Binding a Duganella DUF3617 protein with a minibinder

A phenylalanine, flanked by charged residues on a β-strand, was the only aromatic residue in the core of this site on a DUF3617 family protein from Duganella. Every structure and outcome described here reflects a computer model's view of the interface, and none was measured at the bench.

Target sequence: MFIKRLMFASLIVSPMLVSAATVQCPAFIPASAIQLSDTQAGWVPYVASPLYLHAAAPMSGPPEMKGDLADFKESRSKKEWSYTYALEGTFPQGKWLQCTYGERNQVTLSRRLPDDTQECKFTYRKGAKAGQHDITTLCR

Starting binder, 70 residues: ESKVTTSEEDGYYIIKLSYIENGKEARNYFKVYLGIGNAREQLEKILKKQKDPEVRKEIKKLLKKLDELQ

That phenylalanine was target F72. In the starting design, the binder's third strand lay alongside it, with binder R27, Y29 and K31 making backbone hydrogen bonds to target E74, F72 and A70, respectively. The binder's second strand and first helix added side-chain contacts. Each mutant was made from, and compared with, the best design so far, called the baseline. All replacements were in the binder.

Mutant 1. E21->D shortened a second-strand glutamate that formed a salt bridge with target K73. Predicted affinity was lower than the baseline's. The mutant could not be placed reliably on the target. Since the charge was unchanged, aspartate may have lacked the reach to meet the lysine.

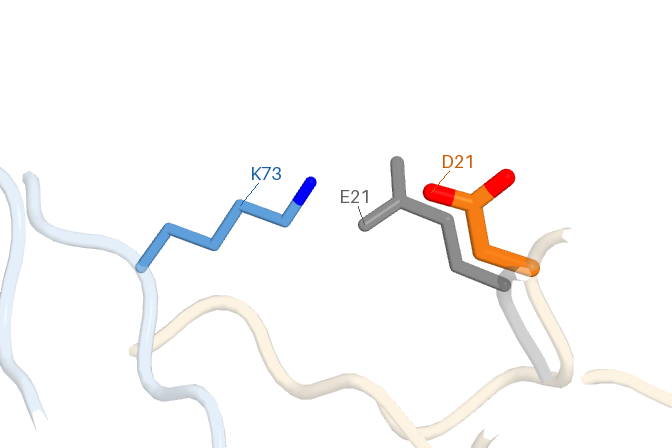
E21->D beside target K73, with the old side chain in gray, the new one in orange and the target in blue. In every panel, a dashed line is a polar contact in that particular model; the text follows the consensus of the predictions, so the two can differ.

Mutant 2. R27->E reversed the charge of a third-strand arginine that lay against target E74, formed a salt bridge with it and sat near target R76. With this replacement, the binder was expected to grip more loosely than the baseline. No dependable pose emerged. Glutamate plausibly turned the attraction to target E74 into repulsion.

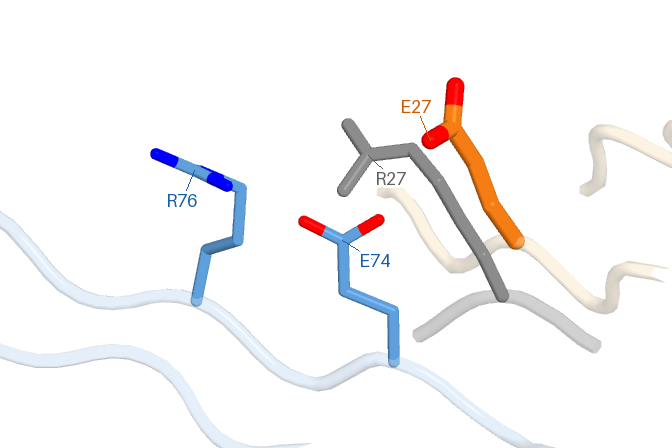
R27->E with target E74 and R76.

Mutant 3. Y29->F and K31->N changed two third-strand residues that rested on target F72. The tyrosine also touched and hydrogen-bonded to target E74. I'd call the pair a predicted loser for binding. Its placement was uncertain, and the missing hydroxyl, the shorter side chain at position 31 or both could have been responsible.

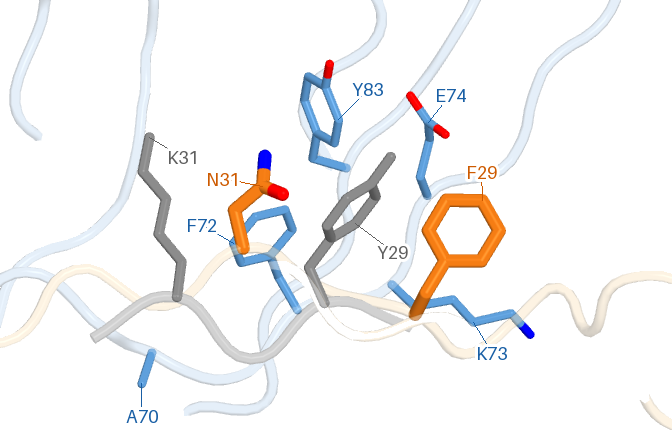
Y29->F and K31->N laid onto the baseline's pose, with target A70, F72, K73, E74 and Y83.

Mutant 4. Y29->A removed the ring that lay against target F72 and E74. Computed affinity fell below the baseline's. There was no trustworthy pose to inspect, but a lone methyl group probably covered too little of the target's phenylalanine.

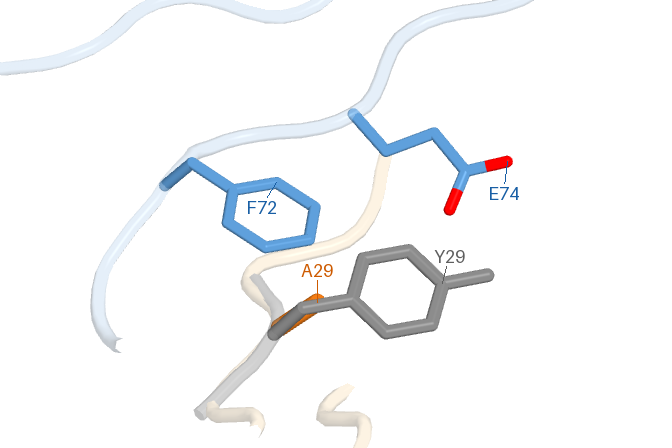
Y29->A with target F72 and E74.

Mutant 5. F30->H put a polar ring in place of a third-strand phenylalanine that leaned on target D71. The modelled grip was about as tight as the baseline's, and the replacement was not kept. Histidine retained the contact and added a hydrogen bond to target D71. Binder N28 left target K73 and hydrogen-bonded to target D71 and the F72 backbone. The new bonds may only have repaid the cost of taking polar groups out of water.

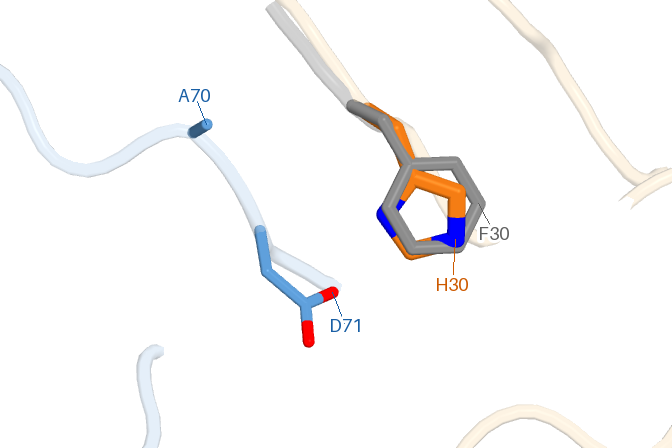
F30->H with target A70 and D71.

Mutant 6. Y29->E exchanged the tyrosine on target F72 and E74 for an acid. I'd count this as a loss for predicted binding. The complex had no well-defined arrangement, though a carboxylate would likely be a poor neighbour for both a nonpolar ring and another glutamate.

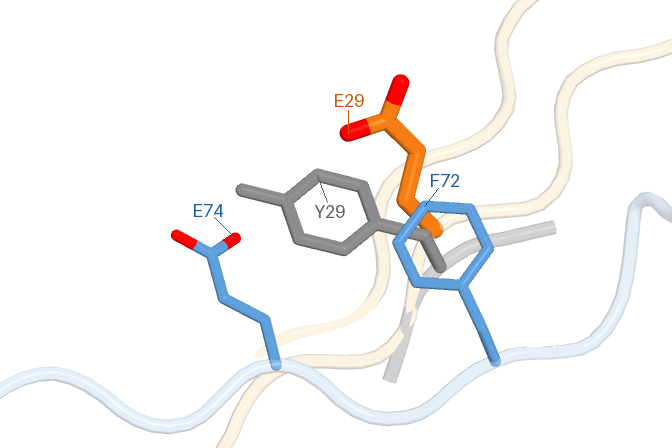
Y29->E with target F72 and E74.

Mutant 7. A26->S added a hydroxyl to a third-strand alanine that only grazed target K73 and E74. Predicted affinity was similar, so the baseline stayed. Serine just brushed target K73, and binder Q42 stopped packing against target A70. Either small side chain seemed acceptable at this peripheral position.

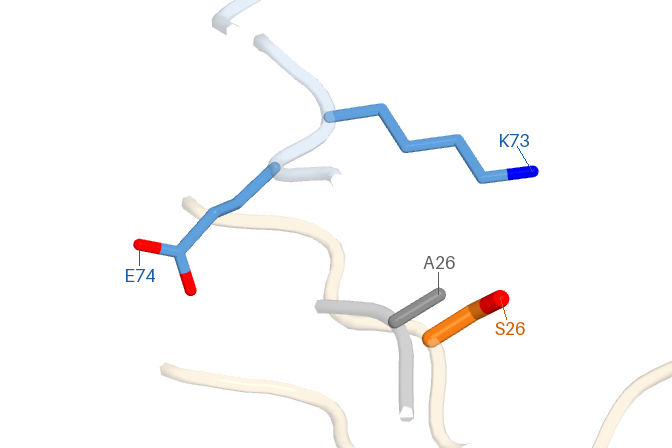
A26->S with target K73 and E74.

Mutant 8. E25->L made a third-strand position hydrophobic where glutamate had scarcely reached target R76. The binder was then expected to hold on more loosely than the baseline. No reliable pose was found, and the faint original contact did not explain the decline.

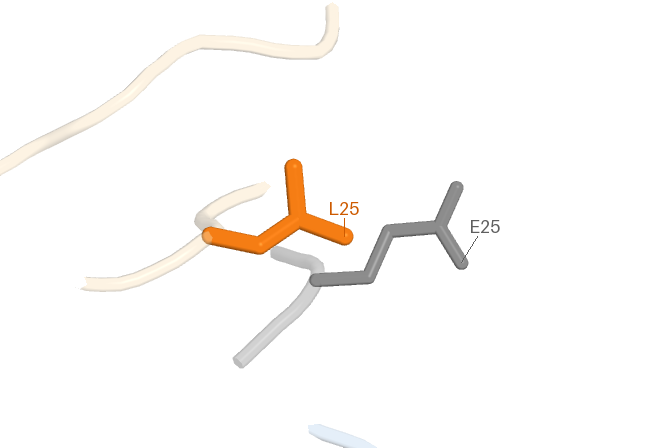
E25->L, with no target residue close enough to be drawn.

Mutant 9. Y19->F and A26->M altered two residues at the fringe: second-strand Y19 grazed target K73, while A26 grazed target K73 and E74. I'd rate the combination a loser for modelled binding. The binder's position was left uncertain, so the contacts offered no explanation, and neither replacement could be singled out.

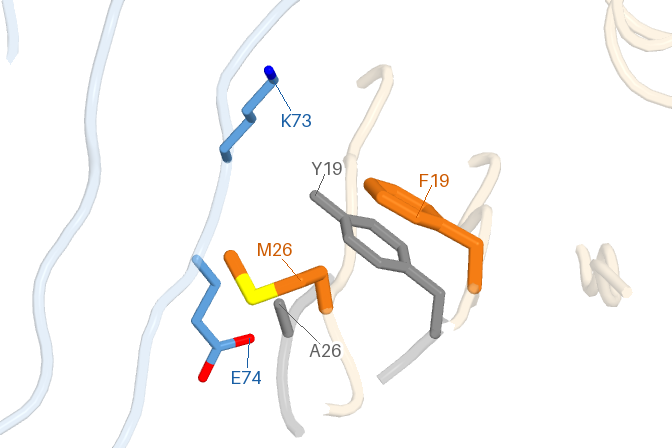
Y19->F and A26->M with target K73 and E74.

Mutant 10. R27->A and I36->G trimmed two side chains. The arginine had formed a salt bridge with target E74 near the like-charged target R76, and the loop isoleucine had hardly met target K66. Predicted affinity was far higher, and this mutant became the baseline. A27 kept the backbone bond to target E74, binder E25 gained one to target R76, and binder N38 hydrogen-bonded to the backbone of target G67. Binder N28 lost its contact with target K73, and binder K49 its salt bridge with target E88. Removing the arginine may have let the strands pair further, although this mutant alone could not separate the two replacements.

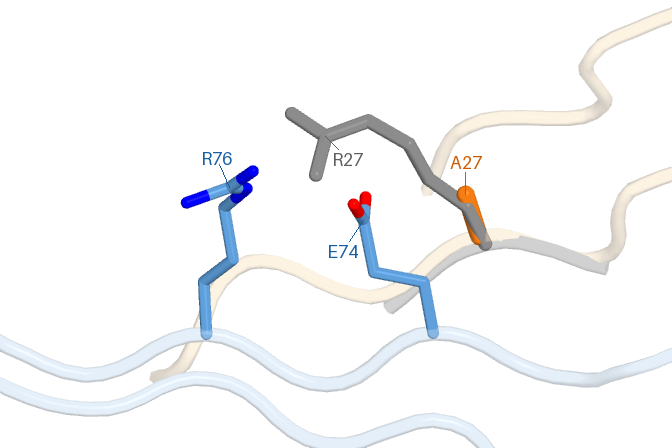
R27->A with target E74 and R76.

Mutant 11. Y29->V replaced the tyrosine, which in this baseline still touched target F72 and E74 but no longer hydrogen-bonded to E74. The binder was predicted to grip more tightly, and the replacement was carried forward. Valine kept both the backbone bond and the packing with target F72, while binder N38 lost its bond to target G67. Being nonpolar and β-branched, valine probably suited the strand and the ring better than alanine or glutamate had, though those were tried on an earlier baseline.

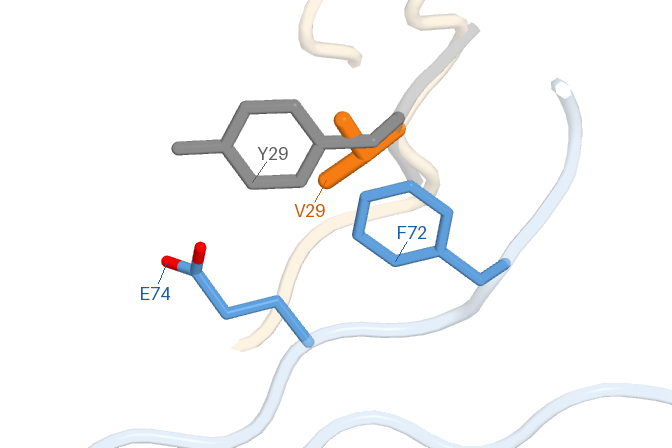
Y29->V with target F72 and E74.

Mutant 12. K31->R exchanged one basic residue for another where lysine paired with the backbone of target A70 and rested on target F72. I'd call it neutral for predicted binding, and lysine stayed. Arginine made the same contacts, presumably because either side chain could lay its hydrocarbon stem against the ring.

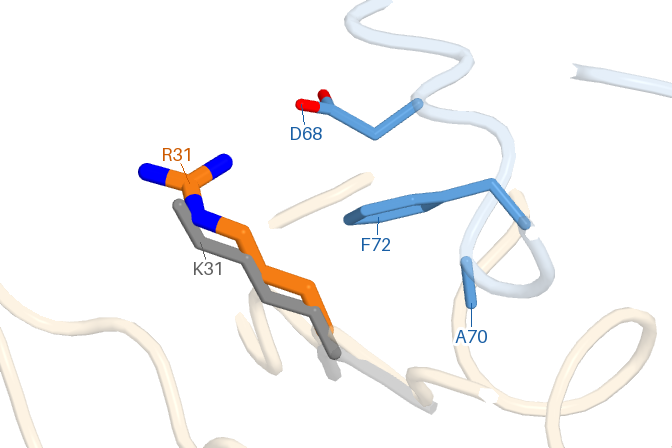
K31->R with target D68, A70 and F72.

Mutant 13. Q42->R replaced a first-helix glutamine that sat against target A70 and hydrogen-bonded to its backbone. Computed affinity was far lower than the baseline's. Arginine lost both contacts and merely skimmed target D68. Binder K31 also came off target F72, and binder N38 lost a hydrogen bond to the backbone of target D68. The longer, charged side chain probably did not fit where the amide had, unsettling its neighbours.

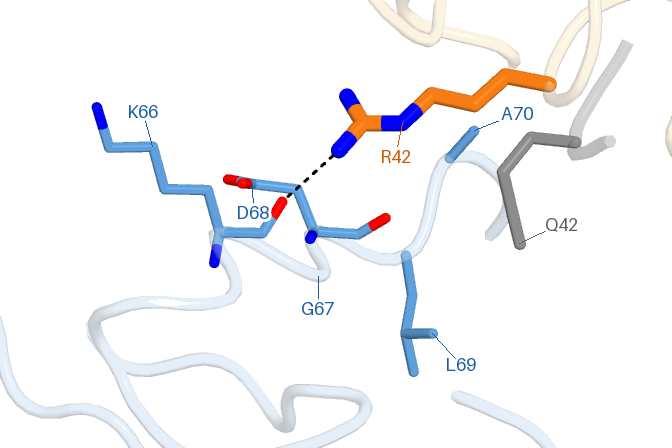
Q42->R with target K66, G67, D68, L69 and A70.

Mutant 14. A27->R restored arginine where alanine made only a backbone bond to target E74. The expected grip was far looser than the baseline's. Arginine regained its packing and salt bridge with target E74, but the backbone bond between binder E25 and target R76 disappeared. This isolated position 27 and suggested that arginine's bulk or charge hindered strand pairing by more than its salt bridge was worth.

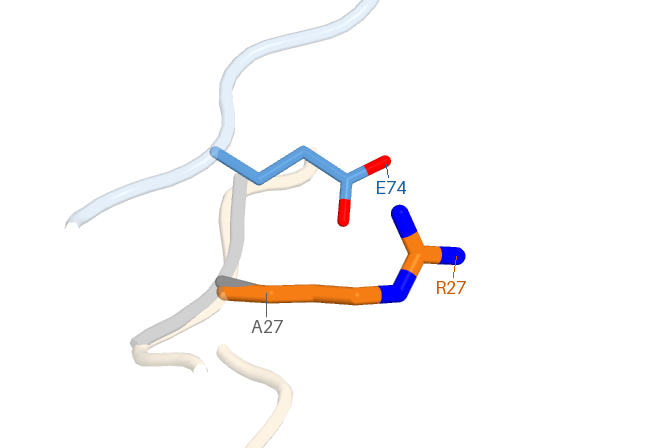
A27->R with target E74.

Mutant 15. K16->N put a short, neutral amide in place of a second-strand lysine that formed a salt bridge with target E74. I'd judge it a loser for predicted binding. Asparagine hardly reached the glutamate, so the lost charge pair was the likely cause. Target E74 apparently benefited from a positive partner, provided it came from a suitable position.

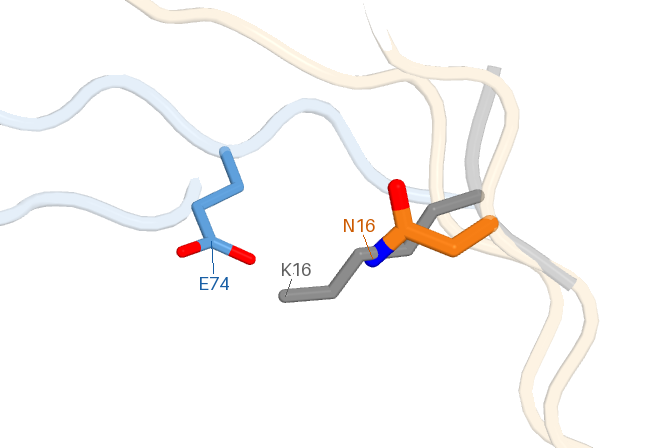
K16->N with target E74.

Mutant 16. G37->Y added an aromatic side chain at a loop glycine that had no consistent contact with the target. The modelled grip tightened, and this mutant became the baseline. Tyrosine settled against target S60, M65 and G67 and hydrogen-bonded to both the side chain and backbone of S60. Binder Y12 also gained contact with target D68, and binder Y33 with target K66 and D68. The ring probably helped by covering unused surface while its hydroxyl found polar partners.

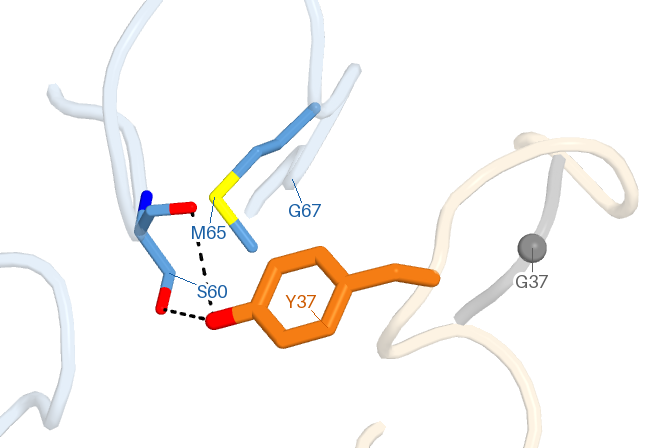
G37->Y with target S60, M65 and G67.

Mutant 17. K31->R was made on the new baseline, where lysine still paired with target A70 and touched target F72. Predicted affinity was similar, and the baseline was retained. Arginine preserved both contacts, although binder D10 lost a salt bridge with target R104, which hinted that this bridge contributed little.

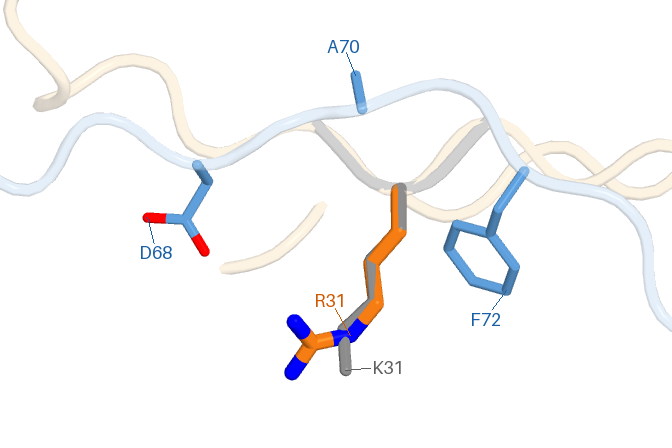
K31->R with target D68, A70 and F72.

Mutant 18. A27->P and K31->R changed the residues paired with the backbones of target E74 and A70, with the lysine also touching target F72. I'd call this a heavy loser for predicted binding. Both positions were left with only glancing contacts. Binder E25 lost its backbone bond to target R76, and binder D10 its bridge to target R104. Because K31->R alone had been neutral, proline was the likely cause: it lacks the backbone NH needed for pairing and tends to distort strands.

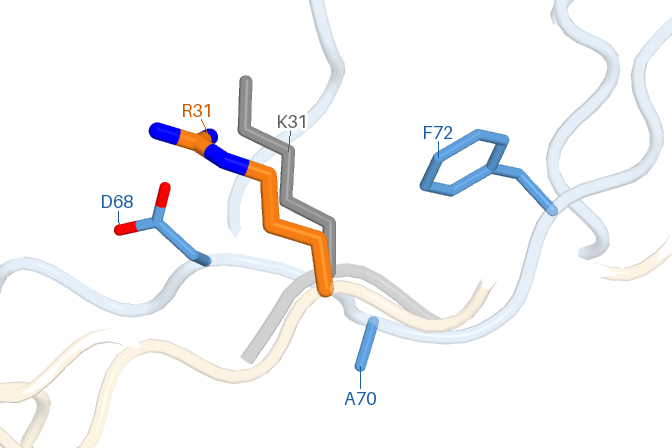
K31->R, one of this mutant's replacements, with target D68, A70 and F72.

Mutant 19. D10->E lengthened a loop aspartate that formed a salt bridge with target R104, and K24->E reversed the charge of a third-strand lysine that brushed target S75 and R76. The binder was expected to grip about as tightly as the baseline, and neither replacement was kept. E10 maintained the bridge, while E24 only grazed target R76 and S77. The pair seemed to leave the important contacts undisturbed.

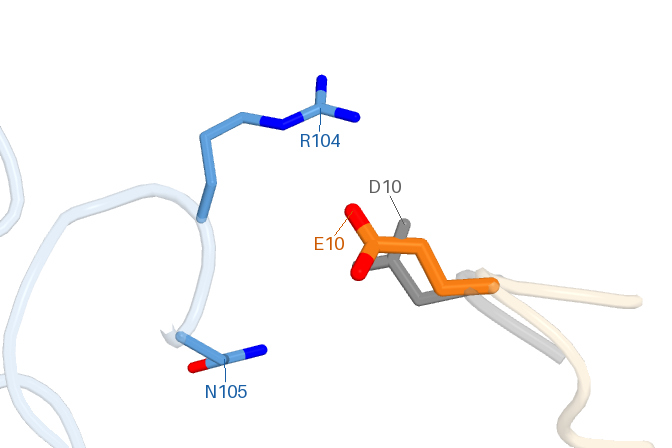
D10->E with target R104 and N105.

The best design overall was mutant 16, which carried R27->A, Y29->V, I36->G and G37->Y. It ranked far above the start in predicted binding, and its interface was modelled with confidence.

Final binder: ESKVTTSEEDGYYIIKLSYIENGKEAANVFKVYLGGYNAREQLEKILKKQKDPEVRKEIKKLLKKLDELQ

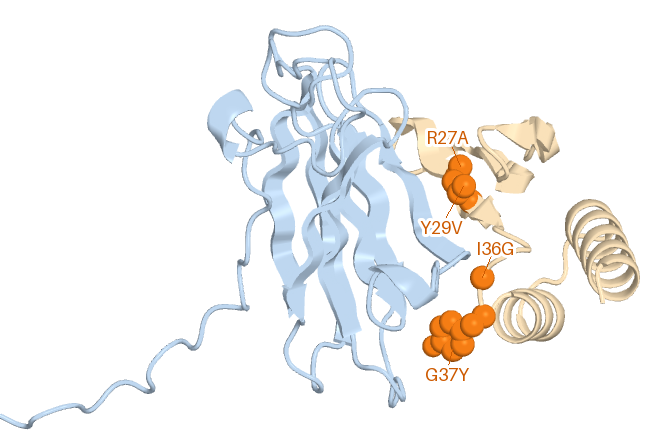
The whole final complex, with the target in pale blue, the binder in pale orange and the side chains that differ from the start as orange spheres.

Above all, the predictions favored continuous strand pairing, with binder positions 25, 27, 29 and 31 bonded to the backbones of target R76, E74, F72 and A70. Along that strand, they preferred a small alanine at 27 and a nonpolar, β-branched valine at 29, and accepted either lysine or arginine at 31. The side chains at 29 and 31 both lay against target F72.

Beside the strand, they favored glutamine at binder position 42 to meet the backbone of target A70, and tyrosine at binder position 37 to cover target S60, M65 and G67. Long charged side chains at binder K16 and E21 complemented target E74 and K73. Binder position 30 accepted phenylalanine or histidine, while the contribution of glycine at 36 was never isolated.

The predictions disfavored arginine, glutamate and probably proline at binder position 27, alanine or glutamate at 29, leucine at 25 and arginine at 42, as well as the shorter side chains tried at 16 and 21. A salt bridge appeared worth having only when it left the backbone pairing intact.